The target was MraZ, a transcriptional repressor of the cell division and cell wall gene cluster, from Mycoplasmopsis felis. Its binding site combined a strand available for backbone pairing with neighbouring helices and loops.

Target sequence, possibly a single domain: MVNLSEWLMIKIELLLPTVFKEALGQSIVITLGFDGNAEIRSFKDFEKYKENIENQSRFKAETRLLSRFIFGNSYEVKIDSVGRFNIPKIIIDKLTIQKEISFIGVGNLVEIWSKERLDELDSNISLTDIVTIAQKVS

Starting design, a 67-residue minibinder: QDFYPHKATQTIDLNDDDSLTVSLKFFLPEDRDAIREYAEDLAEEHDADVEYDEEGDNSLVFTLRAR

Structure prediction before any mutation:
Amino acid sequence: MVNLSEWLMIKIELLLPTVFKEALGQSIVITLGFDGNAEIRSFKDFEKYKENIENQSRFKAETRLLSRFIFGNSYEVKIDSVGRFNIPKIIIDKLTIQKEISFIGVGNLVEIWSKERLDELDSNISLTDIVTIAQKVS
Amino acid sequence: QDFYPHKATQTIDLNDDDSLTVSLKFFLPEDRDAIREYAEDLAEEHDADVEYDEEGDNSLVFTLRAR
Repeated sequence: MVNLSEWLMIKIELLLPTVFKEALGQSIVITLGFDGNAEIRSFKDFEKYKENIENQSRFKAETRLLSRFIFGNSYEVKIDSVGRFNIPKIIIDKLTIQKEISFIGVGNLVEIWSKERLDELDSNISLTDIVTIAQKVS
Repeated sequence: QDFYPHKATQTIDLNDDDSLTVSLKFFLPEDRDAIREYAEDLAEEHDADVEYDEEGDNSLVFTLRAR
């Protein structure tokens, strides 16, 4: 008898929306983000991201910490022709994903969120807060 | 390269009878074939039967049961 619960514990396959797959290509890098989320980049865009970090001074402790955080939590993953990919178990664990996963395109990258973390973010920000933030960054 | 501003959701639930229910929500209409192929490939890879519980233009809910 095939035990589907054991399979899920070993290998987790997700489907990436076609609009993101077409922009990303077949080789992607998943990194930890800064908000309890993860970030997906094409391999090419990850190399640019990596260069930007590596061009910072190695004498600054902040640069070394940032490099360790990002490069120590980066995983190259392949996406098949349908859009299937295996999400690393460690990403599931660090994002505290239980059942629900959201993919969000946000300009220069795709974010991965758990339901719980995304709900927490939404509950902490009002429309008034968003208007204030928009004015500050404009 | 800019990514289309879109949010899609995927849920995987292990049921009490050891079946898996998978929900794909808020995909795009162009994903319809890929969503079905994903469900059928997953079922075949795990020697499971697939039951389609709900299907829309850009969503699918299906349950996998081991044969």

The binder's first strand paired with the target between Lys99 and Gly105. Its N-terminal loop lay near the target's Ala23, and its helix faced the target's Leu15 and Arg84. Each step was compared with the reference, the best design so far. All structures and outcomes were computed, with effects judged by comparing predicted interfaces, and nothing was measured.

## Step 1: positions 2 and 19

D2Y+S19K left predicted affinity about the same. In the binder's loop, Tyr2 rested against the target's Gly107, which Asp2 had only grazed, while Lys19 hardly reached the target. The binder's Glu45 lost its salt bridge to the target's Arg84. The starting design remained the reference.

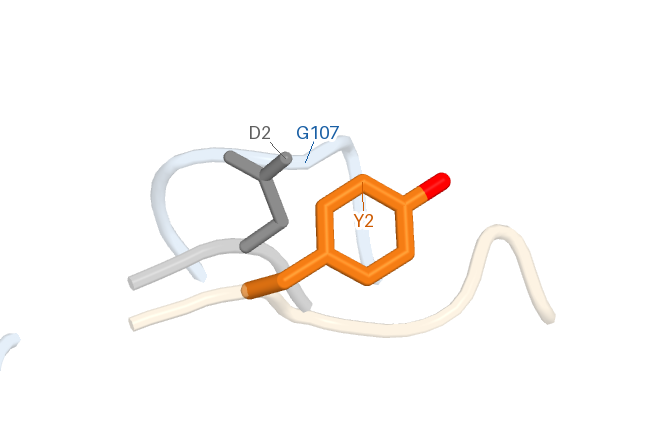
D2Y near the target's Gly107, with the old side chain gray, the new one orange and target residues blue. Here and below, any dashes link polar atoms that lie close in one sampled model; some don't hold up in repeat predictions, and the text doesn't count them.

## Step 2: positions 5 and 45

With P5L+E45L, predicted affinity was lower. Like the proline, the binder's Leu5 only brushed the target. Leu45 in the helix gave up the salt bridge to the target's Arg84, and the binder's Phe3 lost its backbone hydrogen bond to the target's Gly107. Either loss may have contributed.

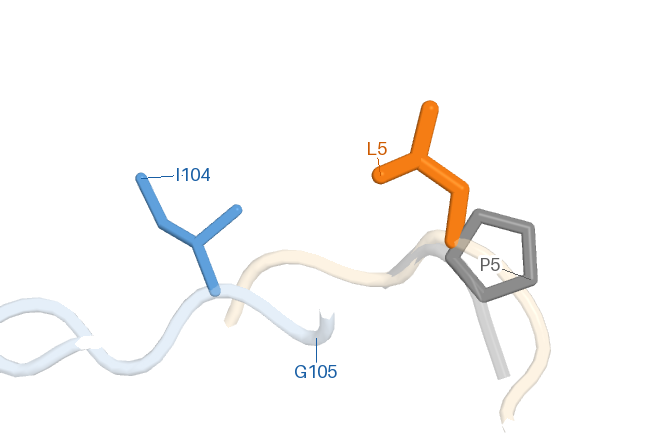
P5L beside the target's Ile104 and Gly105.

## Step 3: positions 13 and 27

D13N+F27E came out far behind in the prediction. The binder's Asp13 had formed a salt bridge with the target's Lys99, and its Phe27 had covered the target's Leu15 and Pro17. The variant could not be placed reliably, so its contacts were unknown. A charge facing that nonpolar patch was one plausible problem.

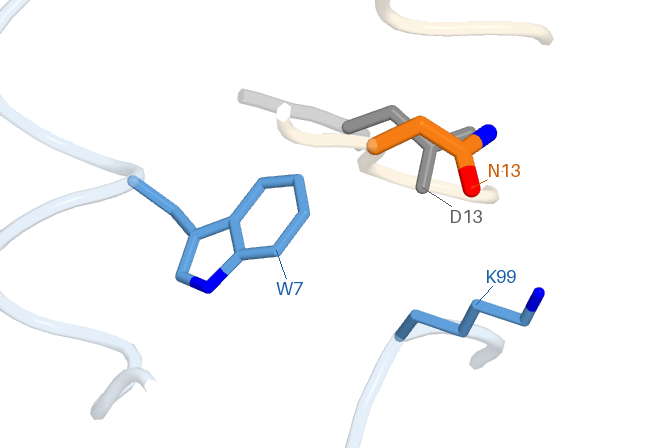
D13N with the target's Trp7 and Lys99.

## Step 4: positions 8 and 45

The predicted effect of A8L+E45Q was strongly negative. In the binder's strand, Leu8 kept alanine's backbone bond to the target's Phe103 and added side-chain contact, but the binder shifted and lost contacts elsewhere. Gln45 no longer held the target's Arg84. Leucine may have been too bulky here.

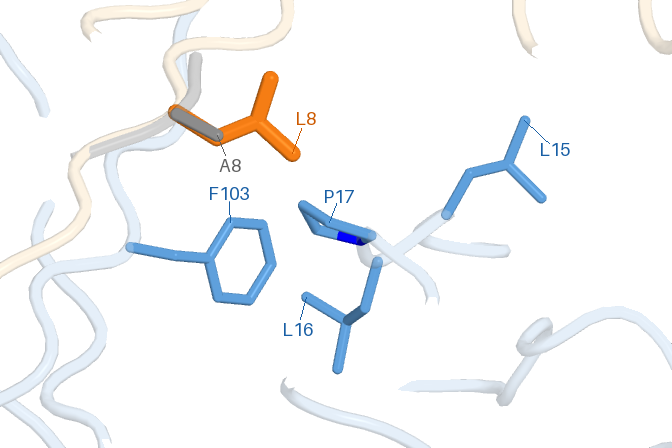
A8L among the target's Leu15, Leu16, Pro17 and Phe103.

## Step 5: positions 38 and 45

Y38R+E45I was predicted to bind more weakly. The binder's Tyr38 had lain against the target's Leu14, Leu15 and Arg84. Arginine still hydrogen-bonded to the target's backbone but lost that packing, and Ile45 made no lasting contact. Both changes cost interactions with Arg84, so their effects could not be separated.

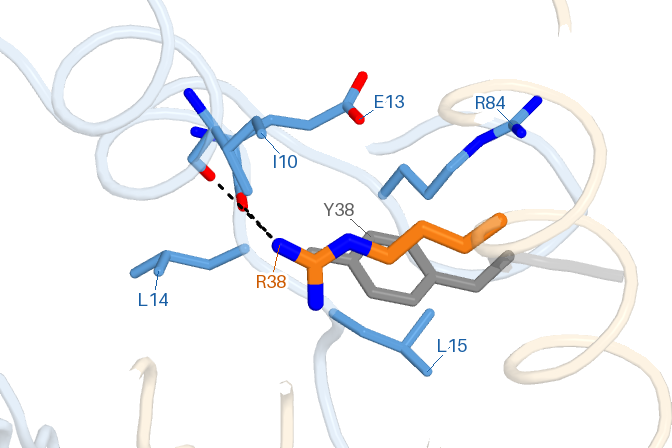
Y38R with the target's Ile10, Glu13, Leu14, Leu15 and Arg84.

## Step 6: positions 8 and 10

A8L+Q10M gave much lower predicted affinity. The binder's Leu8 again met the target's Phe103, and again the binder shifted. Met10 kept the strand pairing but lost glutamine's contact with the target's Leu14 and its hydrogen bond to the Leu15 backbone, which methionine's side chain cannot donate.

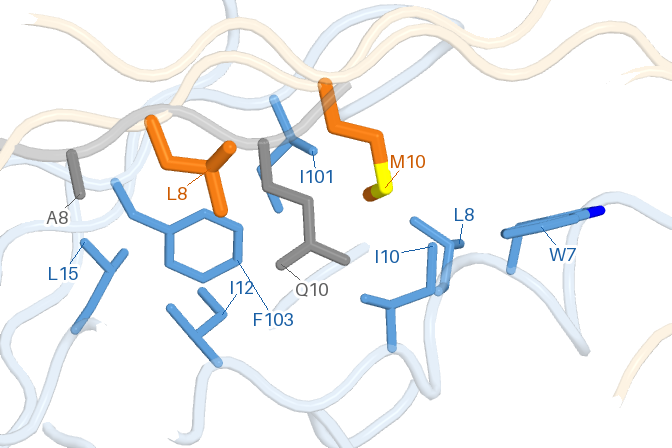
Q10M and A8L near the target's Leu15, Ile101 and Phe103.

## Step 7: positions 3 and 18

F3L+D18G came out ahead in the prediction. The binder's Leu3 kept the backbone bond to the target's Gly107 and much of phenylalanine's packing, losing touch with the target's Leu24 but reaching Phe20. The smaller side chain may have fitted this nonpolar patch better, although Gly18, at the fringe of the interface, could also have helped. This became the reference.

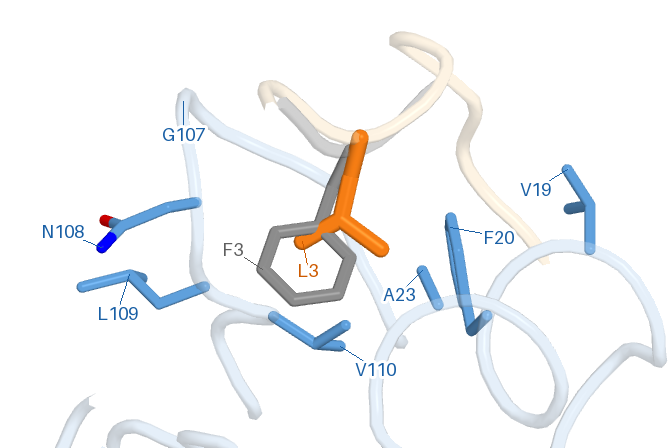
F3L among the target's Val19, Phe20, Ala23 and Gly107 to Val110.

## Step 8: positions 13 and 66

D13E+A66G made no appreciable difference to the prediction. The binder's Glu13 preserved the salt bridge to the target's Lys99, so either acid seemed to serve. Gly66, in the last strand, lost alanine's contact with the target's Val2. The reference stood.

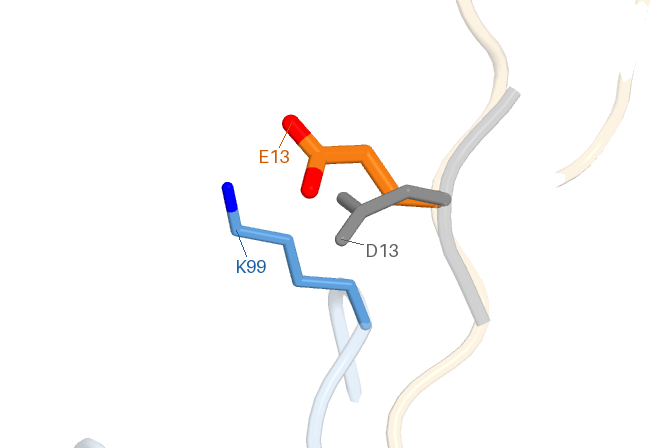
D13E beside the target's Lys99.

## Step 9: positions 2 and 7

D2N+K7W was predicted to bind far more weakly. Yet the binder's Asn2 skimmed the target's Gly107 as aspartate had, and its Trp7 lay against the target's Ile104 as lysine had. The contacts did not explain the drop.

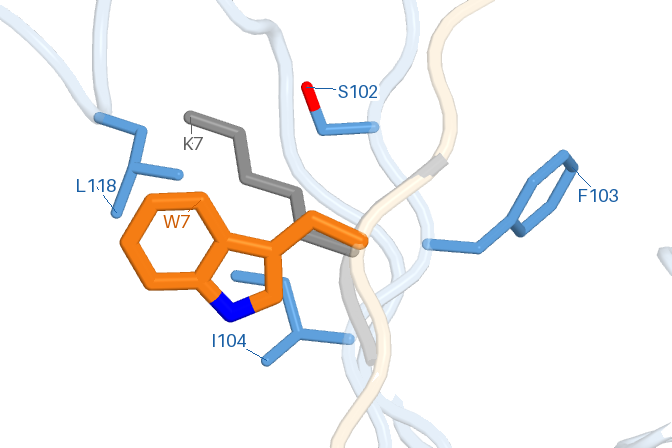
K7W with the target's Ser102, Phe103, Ile104 and Leu118.

## Step 10: positions 10 and 31

For Q10K+D31Q, predicted affinity was much lower. The binder's Lys10 exchanged the hydrogen bond to the target's Leu15 backbone for bonds to Ile10 and Glu13. In the binder's helix, Gln31 kept aspartate's bonds to the target's Thr18 and added one to Leu16. The new bonds evidently did not compensate, and as with methionine, the lost Leu15 bond was a suspect.

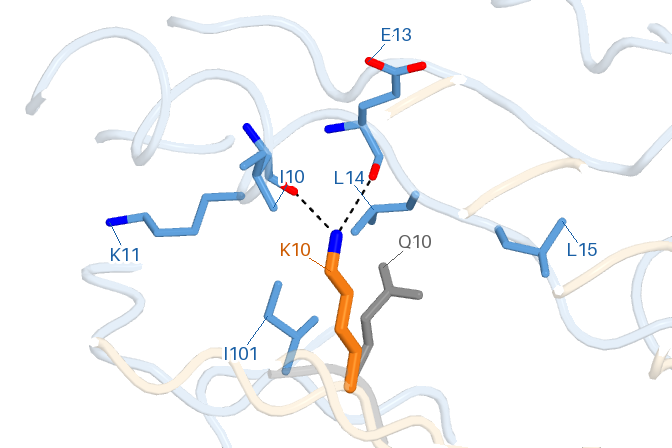
Q10K near the target's Ile10, Glu13, Leu14, Leu15 and Ile101.

## Step 11: positions 10 and 11

Q10N+T11R had a positive predicted effect. The binder's Asn10, a shorter amide, retained glutamine's contacts, including the bond to the target's Leu15. Arg11 lay along the target's Lys99 and Glu100 as threonine had, and added a salt bridge to Glu100. That bridge may have outweighed repulsion from Lys99, though neither change was tested alone. Both entered the reference.

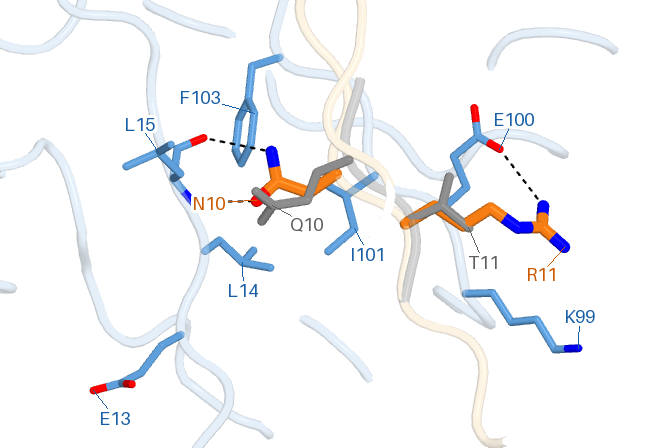
Q10N and T11R near the target's Leu14, Leu15, Lys99, Glu100 and Ile101.

## Step 12: positions 4 and 41

Predicted affinity was higher with Y4S+D41L. In the binder's loop, Tyr4 had made only glancing contacts, whereas Ser4 hydrogen-bonded to the target's backbone at Gly105 and Gly107. In the helix, Leu41 traded a salt bridge with the target's Arg84 for packing against Val82 and Arg84, whose long side chain offers nonpolar surface. Either could explain the gain, which came despite the binder's Leu3 losing some packing. Both were carried forward.

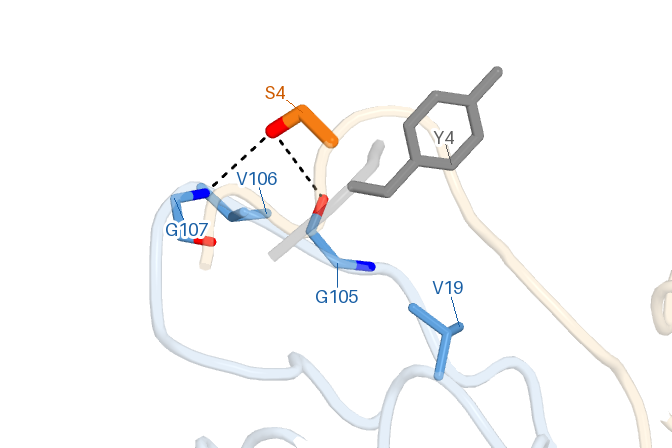
Y4S beside the target's Val19, Gly105, Val106 and Gly107.

## Step 13: positions 7 and 23

K7W+S23T came out level in the prediction, leaving the reference in place. The binder's Trp7 again took over lysine's contact with the target's Ile104, and position 23 stayed clear of the target. Tryptophan was tolerated here, so the drop in step 9 may have reflected D2N or the earlier background.

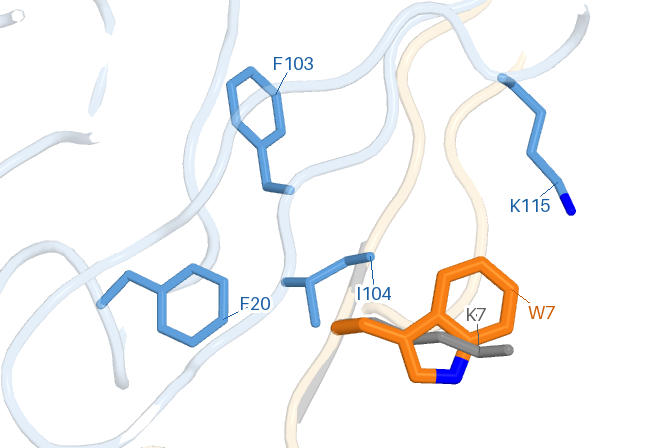
K7W with the target's Phe20, Phe103, Ile104 and Lys115.

## Step 14: positions 27 and 34

After F27S+A34D, predicted affinity was essentially unchanged. The binder's Ser27 abandoned phenylalanine's contacts with the target's Leu15, Leu16 and Pro17, while position 34 remained marginal. The binder's Phe26 and Glu30 now met that proline, perhaps compensating. The ring thus seemed dispensable in this setting, but the changes were not kept.

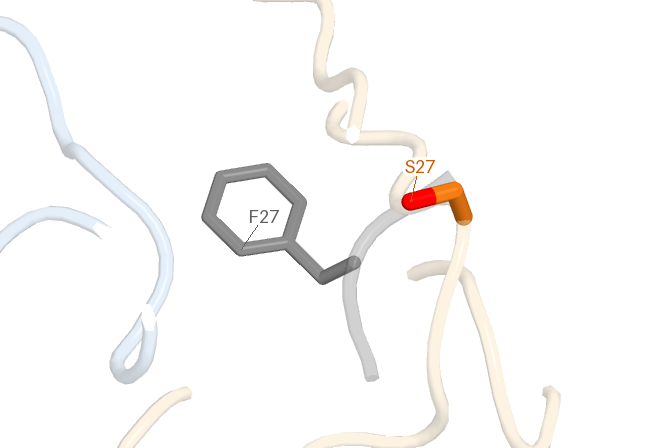
F27S, with the old binder laid onto the new pose and no target residue near enough to draw.

## Step 15: positions 8 and 24

A8V+L24I fell far behind in the prediction. The binder's Val8 kept alanine's contacts with the target's Pro17 and Phe103, and Ile24 lost only a faint touch. Nearby, however, the binder's Asn10 lost its hold on the target's Leu14 and Leu15. As with leucine, extra bulk at position 8 may have disturbed the strand's fit.

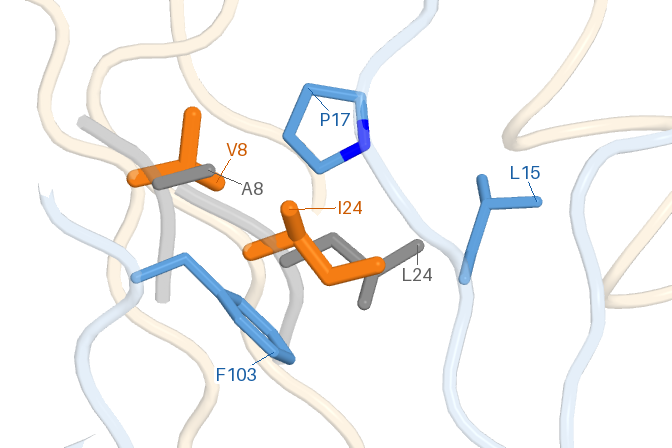
A8V and L24I near the target's Leu15, Pro17 and Phe103.

## Step 16: positions 13 and 20

The predicted effect of D13V+L20W was neutral, and the reference stayed. The binder's Val13 gave up the salt bridge to the target's Lys99, while Trp20, in the second strand, replaced leucine against the target's Leu8. The bridge therefore appeared optional here.

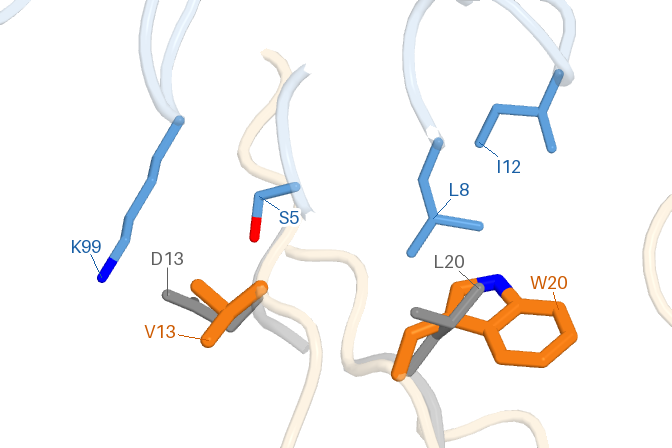
L20W and D13V with the target's Ser5, Leu8, Ile12 and Lys99.

## Step 17: positions 12 and 34

I12V+A34S was predicted to bind about as tightly as the reference and was not adopted. The binder's Val12 kept the backbone bond to the target's Lys99, while its packing moved from the target's Met9 and Ile12 to Leu8. Ser34, like alanine, only skirted the target.

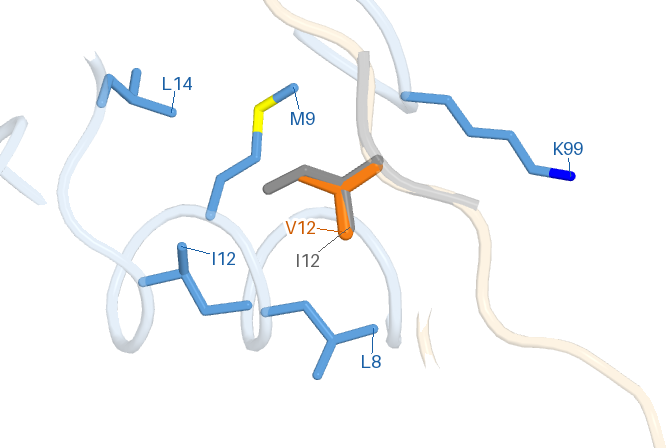
I12V with the target's Leu8, Met9, Ile12, Leu14 and Lys99.

## The final design and the target's preferences

The best design came from step 12 and carried F3L+Y4S+Q10N+T11R+D18G+D41L. It came out far ahead of the start in the prediction, with a confidently modelled interface.

Final sequence: QDLSPHKATNRIDLNDDGSLTVSLKFFLPEDRDAIREYAELLAEEHDADVEYDEEGDNSLVFTLRAR

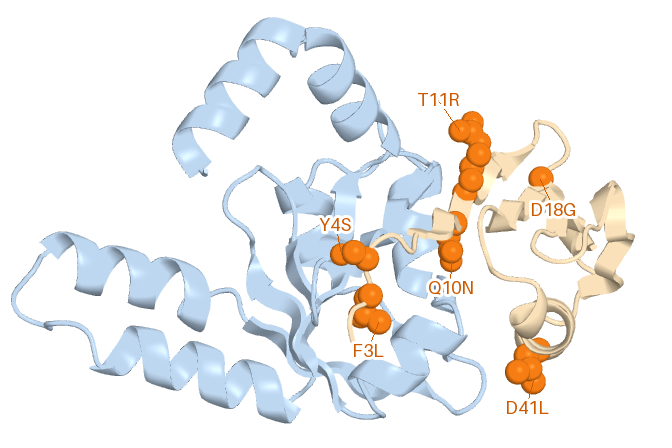
The final complex, with the target pale blue, the binder pale orange and side chains that differ from the start as orange spheres.

Because changes came in pairs, the preferences at individual positions remained inferences. The predictions favored backbone pairing from binder positions 6, 8, 10 and 12 to the target's Gly105, Phe103, Ile101 and Lys99. Along this stretch they favored a small alanine at 8, an amide at 10 bonding to the target's Leu15 backbone, and arginine at 11 facing the target's Glu100.

In the binder's loop, they favored leucine at 3 against the target's Phe20 and Ala23, and a small hydrogen-bond donor at 4. The favored helix had Asp31 bonded to the target's Thr18, with aromatic Tyr38, nonpolar Leu41 and acidic Glu45 around the target's Arg84. Binder positions 12, 13, 20 and 34 tolerated some variety.

The predictions argued against bulk at binder position 8 and methionine or lysine at 10. Less firmly, they argued against glutamate at 27, arginine at 38 and removing the acid at 45.